# Tuning an antibody against an archaeal DUF424 protein

The target, a DUF424 domain-containing protein from unclassified archaea, or possibly one domain of it: MHGLRRQVPHKNMIFSKTHKSGNELLLSACDSSLIGSKLTNGEGGVIEVSENFYGNTETTPEQLLILIRSATIVNLLGQETIKAAAENKICTPENIITIQGVPHAQIFRIF

The starting antibody Fv: VH: EVQLQQSGPELVKPGASVKVSCKASGYTFTFYAEYWVKQNHGESLEWIAYINSANGFSFYNQKFQGKATVTLDKSSSTAFMHLNSLTSEDSAVYYCARFQGALMFWGQGTLVTVSA VL: QAVVTQESALTTSPGETVTLTCRSSTGAITTSHQLNWVQEKPDHLFSGLIGVTIRRNPGVPARFSGSLTGDKAVLTITGAQTEDEAIYFCALYYEQRYVFGGGTKLTVL

Predicted starting complex, target first:
């Protein structure tokens, strides 16, 4: 019955995944609502927001910051994910671009 | 360490297209960023395009939109840049540069000469 | 749009310490700009020197060091050698891409 629906909360969760190769540790994170979405950068082609890359593990903002500390590369996609990182000075406005209204950043960490 | 080998020089006529390849060998990290760069007269560098293997996103310098197309074959660690509708202004040395983590590695360059 | 500015030319002598600078029109260069230094030797031979402001590429001699000073990024060559004669580019990470400086031609006499 679709005539009357309960309002779903507006907040997205953050999904994340850790990728290891040699001495590099990449943390990818995105808003859960973006998984499976198709984005274009205006250059042609469709880019799918892949669960294989961004994961399906619920990650709180606090957990995200812990994972970021050990990462050598951080790839962030989505409003809630970027907000969590920016509020903790993980990324700055000059690191952030917008793709179809979706904020994105990739950061290489200094140790 | 990463070593980048580009395809050989191209001599072509105006209006033609070229496809430059850039193959990585040695130790590679699966998630990298690939930049393509044009050097005019051995002087200034202009970035052309960027492709990120991590999420597949690509971005183009507005000057090269419609001129250049970059693609990536992750299984062979080879990137490609296609330049179309060539004119004498496109004659230059073209480089691939790849970030493996925080460090940049460069190919040897590919000379493209457009001559009538 | 960011404009990245470097000295056009510098001259030094073997054994001297030389500093090359890199400035951004957008303001102070910080670690968020993930500054890279690239060396171009004769015959258009490019190689990465330093990434993320301070990290040397494998095989780069310890005489090369990167830092931030005031609003700018600095490449220091401590005890320059004749083989260090080259053009040095800095690259600033901005909006998911690198913006290159015009390059500094270093002459070692």
């Amino acid at each position: 019955m679709h005539g009357l629906r309960r309002q779903v909360p507006h907040k997205n969760m953050i999904f994340s995944k850790t990728h290891k190769s040699g001495n590099e540790l990449l943390l990818s994170a995105c808003d859960s609502s973006l998984i499976g979405s198709k984005l274009t950068n205006g250059e042609g082609g469709v880019i799918e927001v892949s669960e294989n890359f961004y994961g399906n593990t619920e990650t709180t903002p606090e957990q995200l910051l812990i994972l970021i500390r050990s990462a050598t590369i951080v790839n962030l996609l989505g409003q809630e994910t970027i907000k969590a990182a920016a509020e903790n000075k993980i990324c700055t406005p000059e690191n952030i671009i917008t793709i179809q209204g979706v904020p994105h950043a990739q950061i290489f960490r200094i140790f | 360490e990463v070593q980048l080998q580009q395809s050989g020089p191209e001599l072509v006529k105006p209006g033609a297209s070229v496809k430059v390849s850039c193959k990585a060998s040695g130790y590679t990290f699966t998630f990298y960023a690939e930049y393509w760069v044009k050097q005019n007269h051995g002087e200034s560098l202009e970035w052309i395009a960027y492709i990120n293997s991590a999420n597949g996103f690509s971005f183009y310098n507005q000057k090269f939109q419609g001129k250049a197309t970059v693609t990536l074959d992750k299984s062979s660690s080879t990137a490609f840049m296609h330049l179309n509708s060539l004119t004498s202004e496109d004659s230059a040395v073209y480089y691939c540069a790849r970030f493996q983590g925080a460090l940049m590695f460069w190919g040897q360059g590919t000379l493209v000469t457009v001559s009538a | 749009q960011a404009v990245v500015t470097q000295e056009s030319a510098l001259t030094t002598s073997p054994g001297e310490t030389v500093t090359l600078t890199c400035r951004s029109s957008t303001g102070a260069i910080t670690t968020s700009h993930q500054l890279n230094w690239v060396q171009e030797k004769p015959d258009h031979l490019f190689s990465g020197l330093i990434g993320v402001t301070i990290r040397r590429n494998p095989g780069v001699p310890a005489r090369f060091s990167g830092s931030l000073t005031g609003d700018k990024a600095v490449l220091t060559i401590t005890g320059a050698q004749t083989e260090d004669e080259a053009i040095y580019f800095c690259a600033l990470y901005y909006e998911q891409r690198y913006v290159f400086g015009g390059g500094t031609k270093l002459t070692v006499l």

The site spanned target strands bearing Glu24, Ile47, Ile97 and Gln106, helical turns at Phe53 and Glu94, and nearby loops. HC and LC mark the antibody's heavy and light chains, each numbered sequentially. All structures and binding effects here were computed, not measured. Each mutant was built on and compared with the incumbent, the best design so far.

## HC Ala54 to Leu, LC Arg55 to Lys

This pair was predicted to be damaging. Leucine kept alanine's contact with target Phe53 and reached Asn75, but HC Asn52 lost its hydrogen bond to target Gln106, perhaps through crowding. LC residue 55 only grazed the target in either form.

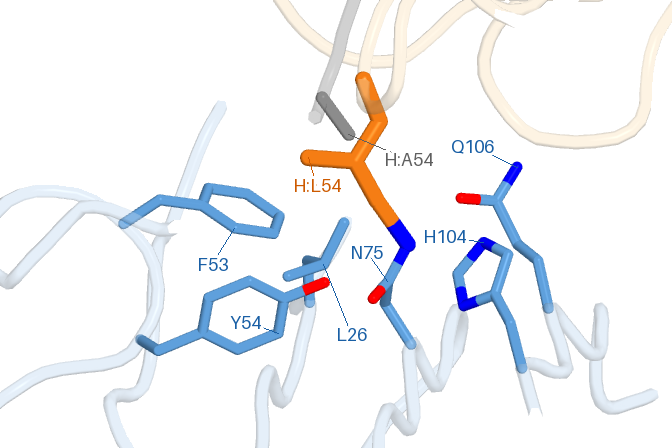
HC Ala54 to Leu near target Phe53 and Asn75, with the old side chain gray, the new orange and the target blue. Here and below, any dashes link polar atoms that lie close in one sampled model; a bond that most other predictions lack is treated as absent in the text.

## HC Gly56 to Met, HC Gly101 to Trp

The model tolerated both together. Tryptophan rested against target Glu24, which glycine had only brushed, while methionine stayed marginal. HC Asn55 lost its hydrogen bond to target His104, and the added bulk brought no net gain.

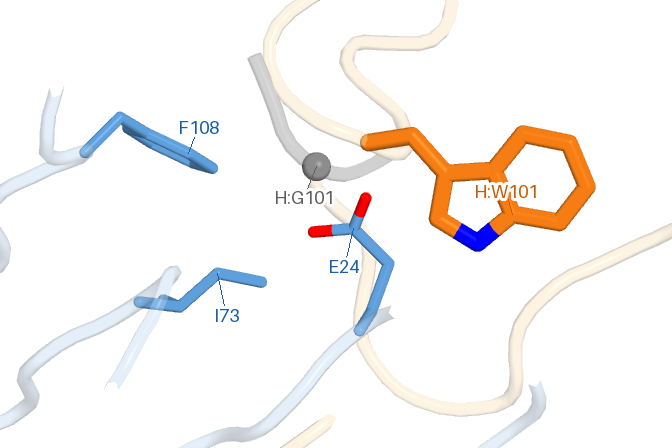
HC Gly101 to Trp beside target Glu24, Ile73 and Phe108.

## HC Ala33 to Asn, LC Glu95 to Lys

These substitutions were predicted to be advantageous, and the mutant became the incumbent. Lysine preserved the backbone hydrogen bond to target Glu94 and packed against that residue instead of Ile97. Replacing a like charge with an opposite one plausibly helped, but Asn33 also came within reach of target Gln106 and Phe108, so the credit could not be divided.

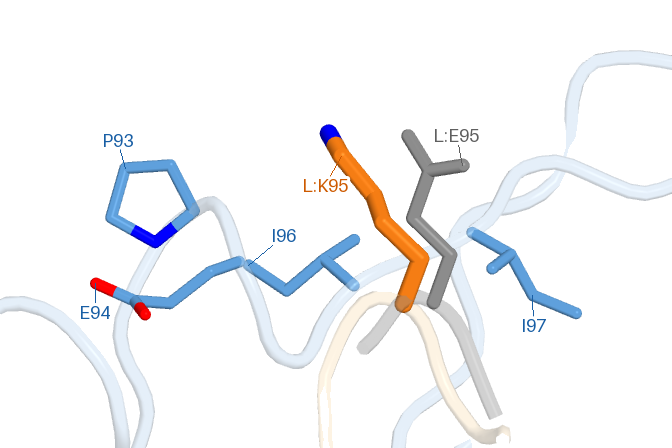
LC Glu95 to Lys near target Glu94 and Ile97.

## LC Tyr94 to His, LC Gln96 to Pro

Predicted binding was about unchanged. Histidine gave up tyrosine's contact with target Glu94, and proline lost glutamine's hydrogen bond to the target His104 backbone. New contacts, including HC Phe99 against target Phe108, may have compensated.

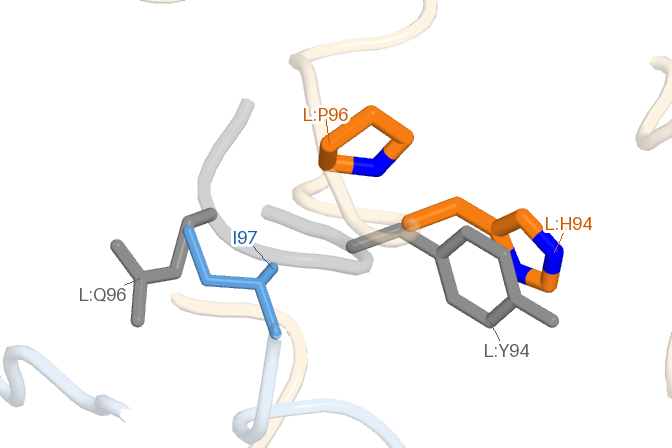
LC Tyr94 to His and Gln96 to Pro with target Ile97, the old binder overlaid on the new pose.

## HC Phe57 to Val, LC Tyr98 to Val

By the model, this mutant was less likely to bind. Phenylalanine had covered target Ile47, Ile97 and Ile99, with a backbone hydrogen bond to Val46. Valine kept only Ile47, suggesting it was too small for this hydrophobic patch. LC residue 98 made no lasting target contact either way.

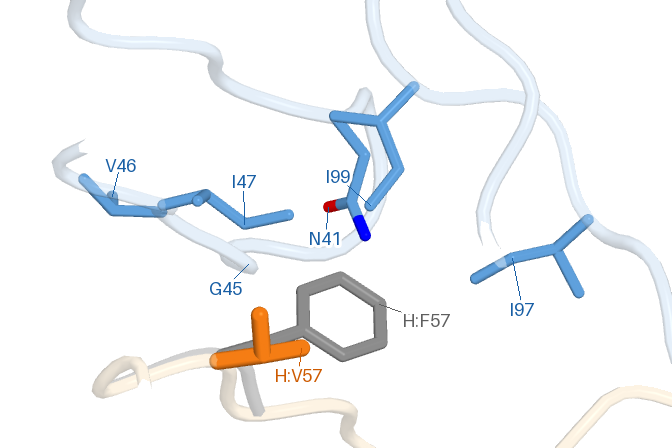
HC Phe57 to Val near target Ile47, Ile97 and Ile99.

## HC Asn55 to Val, LC Tyr98 to Asp

The prediction for this pair was damaging. Valine left target Ile47, where asparagine had rested, and HC Phe57 lost its hold on target Val46 and Ile97. Branching may have disturbed the loop, although LC Asp98, away from the target, could have acted indirectly.

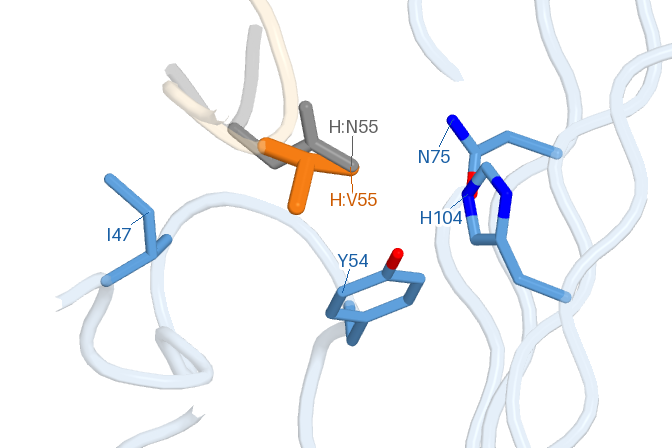
HC Asn55 to Val near target Ile47, Tyr54 and Asn75.

## HC Phe57 to Lys

Lysine here was predicted to be severely damaging. The model could no longer place the antibody with confidence. A charged, flexible chain was presumably a poor substitute for a ring lying across the target's isoleucines.

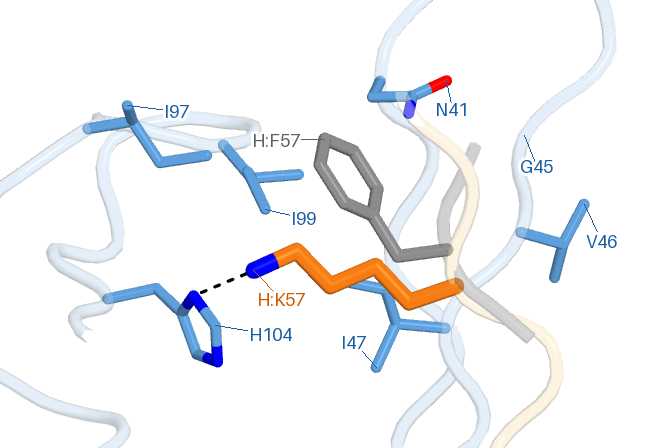
HC Phe57 to Lys with target Ile47, Ile97 and Ile99.

## LC His33 to Asn

Asparagine was tolerated in the prediction. It lost histidine's packing against target Glu94 but kept the hydrogen bond, so a smaller polar group apparently sufficed.

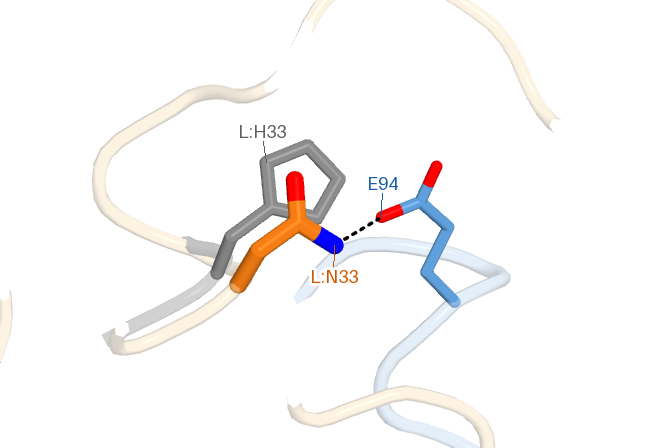
LC His33 to Asn beside target Glu94.

## HC Phe59 to Tyr

Adding a hydroxyl left the mutant about as likely to bind, by the model. The ring skimmed target Glu43 before and Asn41 afterward, with no steady hydrogen bond from the new group.

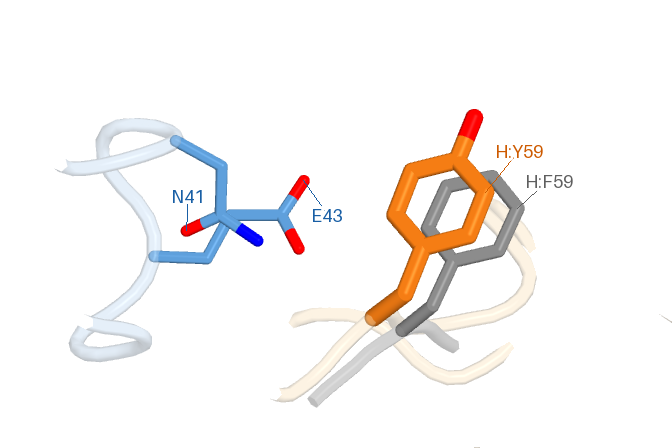
HC Phe59 to Tyr near target Asn41 and Glu43.

## HC Asn33 to His, LC Tyr93 to Asp

Together these were predicted to be tolerated. Histidine improved on asparagine's faint contacts, packing against target Gln106 and Phe108 and hydrogen-bonding to the former. Aspartate, however, lost tyrosine's bond to the target Gln106 backbone, so the effects may have cancelled.

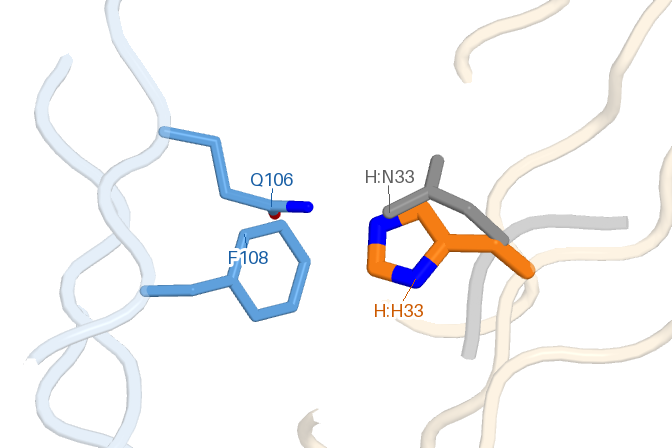
HC Asn33 to His beside target Gln106 and Phe108.

## HC Gln100 to Thr, LC Tyr94 to His

The model found this mutant more likely to bind, and it became the incumbent. Threonine brushed target Phe108 where glutamine had brushed Glu24, and histidine loosened tyrosine's contact with target Glu94. Those faint contacts did not explain the gain. The pose shifted, however, letting HC Thr30 hydrogen-bond to target Ser21 and Glu24, which may have mattered more.

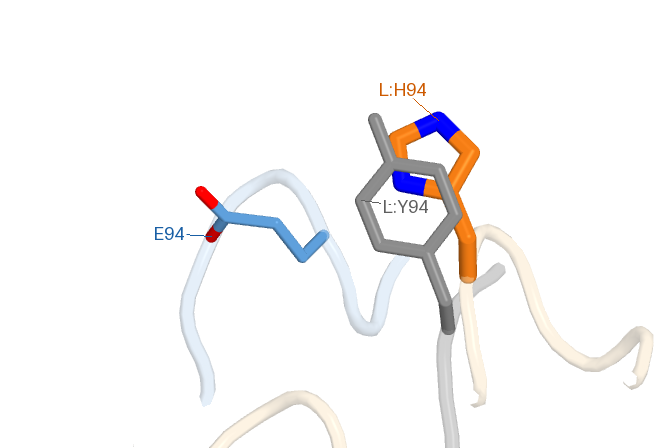
LC Tyr94 to His near target Glu94.

## HC Tyr32 to Met, HC Ala54 to Pro

Here the predicted effect was damaging. Proline kept target Phe53 and added Leu26, while methionine lost tyrosine's slight contact with target Phe108. HC Thr30 also lost its backbone bond to target Glu24. Both replacements for Ala54 had accompanied setbacks, suggesting a preference for alanine, though neither was tested alone.

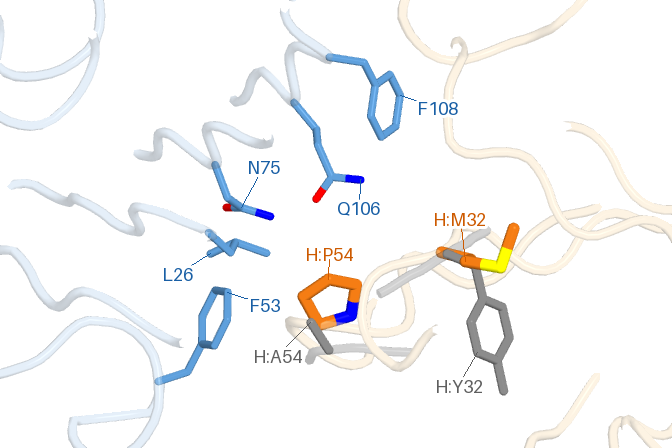
HC Tyr32 to Met and Ala54 to Pro near target Leu26, Phe53 and Phe108.

## HC Phe57 to Lys on the shifted pose

The substitution was again predicted to be severely damaging, leaving no reliable placement. Phenylalanine had been packing only against target Ile47 in this incumbent, yet still seemed central to seating the loop.

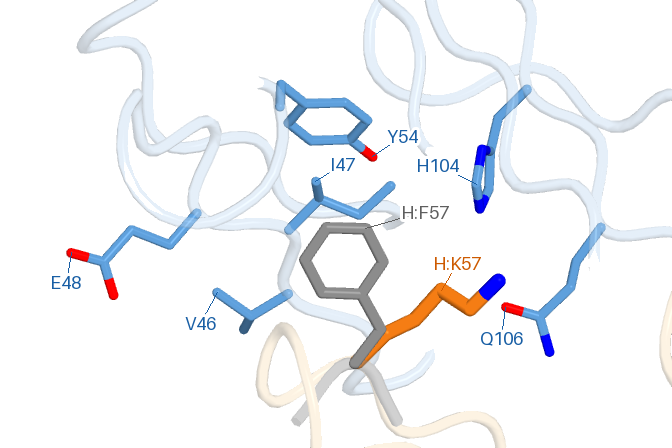
HC Phe57 to Lys near target Val46, Ile47 and Tyr54.

## HC Asn52 to Gln

Glutamine was predicted to be advantageous and was carried forward. Asparagine had hydrogen-bonded to target Gln106. The longer amide packed against that residue and bonded instead to target Asn75 and His104, so extra reach probably suited this polar cluster. HC Phe57 also gained target Glu48 and Tyr54, and HC Phe59 gained target His104.

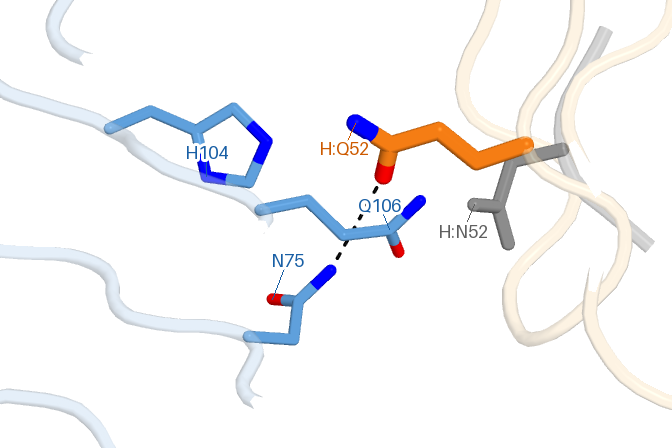
HC Asn52 to Gln among target Asn75, His104 and Gln106.

## HC Thr30 to Asn, LC Ser32 to Lys

The prediction scarcely moved. Asparagine lost threonine's hydrogen bond to target Ser21 but kept the packing and the backbone bond to Glu24, so the hydroxyl seemed dispensable. Lysine lost serine's faint contact with target Glu94, despite its complementary charge.

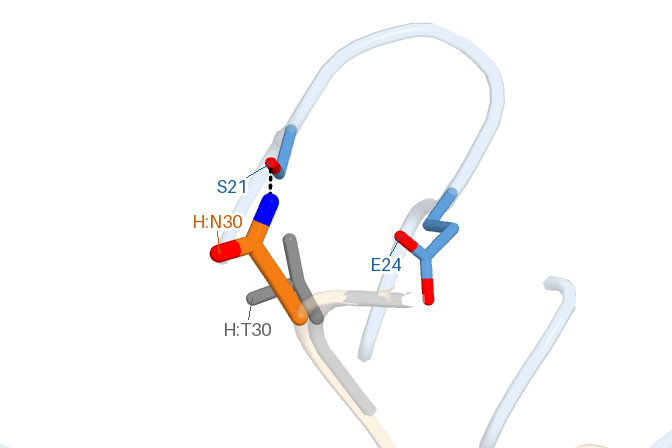
HC Thr30 to Asn beside target Ser21 and Glu24.

## HC Phe29 to Tyr, HC Ser58 to Glu

These were predicted to be tolerated. Either ring lay against target Glu24. Residue 58 bonded to target Asn41 through its backbone, which probably explained the indifference to its side chain.

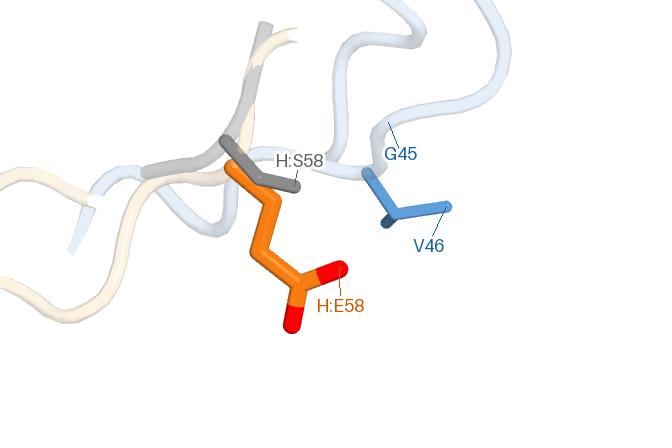
HC Ser58 to Glu near target Gly45 and Val46.

## HC Phe31 to Leu, HC Asn33 to Phe

This mutant was less likely to bind, by the model. Leucine kept much of phenylalanine's packing but lost target Ile73 and the backbone bond to Glu24. Phe33 lay against target Gln106 and Phe108 but could not make the hydrogen bond Asn33 had by then formed with Gln106. HC Phe29 and Thr30 also slipped from target Glu24. Either substitution could have been responsible.

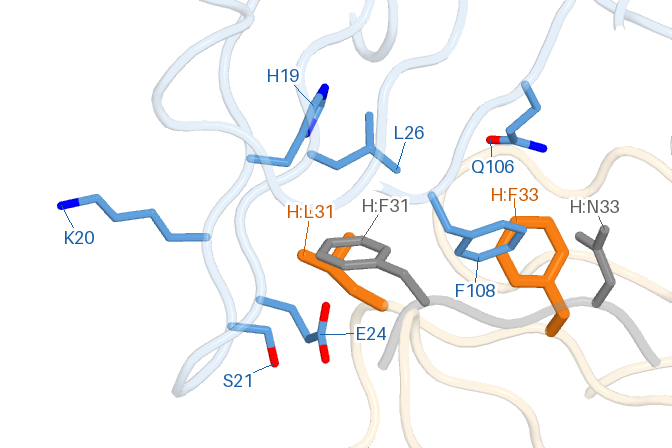
HC Phe31 to Leu and Asn33 to Phe near target Glu24, Leu26, Gln106 and Phe108.

## What the target asked of a binder

The best design overall carried HC Ala33 to Asn, Asn52 to Gln and Gln100 to Thr, with LC Tyr94 to His and Glu95 to Lys. By the model, it was far more likely to bind than the starting antibody.

Its sequence: VH: EVQLQQSGPELVKPGASVKVSCKASGYTFTFYNEYWVKQNHGESLEWIAYIQSANGFSFYNQKFQGKATVTLDKSSSTAFMHLNSLTSEDSAVYYCARFTGALMFWGQGTLVTVSA VL: QAVVTQESALTTSPGETVTLTCRSSTGAITTSHQLNWVQEKPDHLFSGLIGVTIRRNPGVPARFSGSLTGDKAVLTITGAQTEDEAIYFCALYHKQRYVFGGGTKLTVL

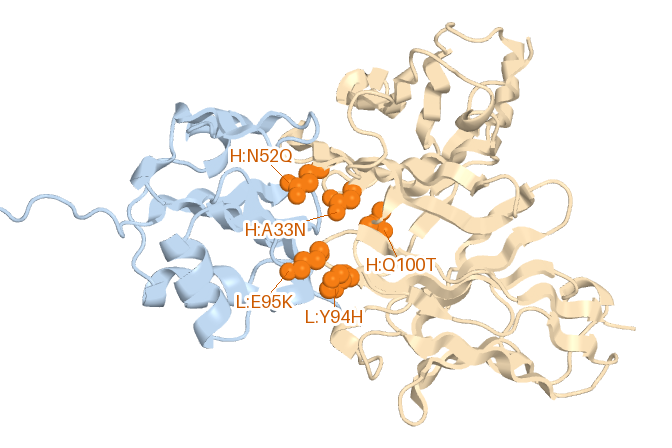
The final complex, with the target pale blue, the antibody pale orange and the substituted side chains as orange spheres.

The predictions favored aromatic cover for the target's hydrophobic surfaces: HC Phe57 on Ile47 and Tyr54, HC Phe59 across Ile47, Ile97 and Ile99, and HC Phe31 over Leu26 and Ile73. Between those patches they favored hydrogen-bonding side chains, most clearly HC Gln52 reaching target Asn75 and His104, with asparagine or histidine at HC 33 facing target Gln106. Beside target Glu94, LC Lys95 appeared preferable to glutamate, though it was never tested alone.

The clearest thing to avoid was lysine at HC 57. Paired substitutions also cautioned against shrinking HC Phe57 or Phe31, enlarging HC Ala54, putting valine at HC 55, placing phenylalanine at HC 33, or replacing LC Tyr98.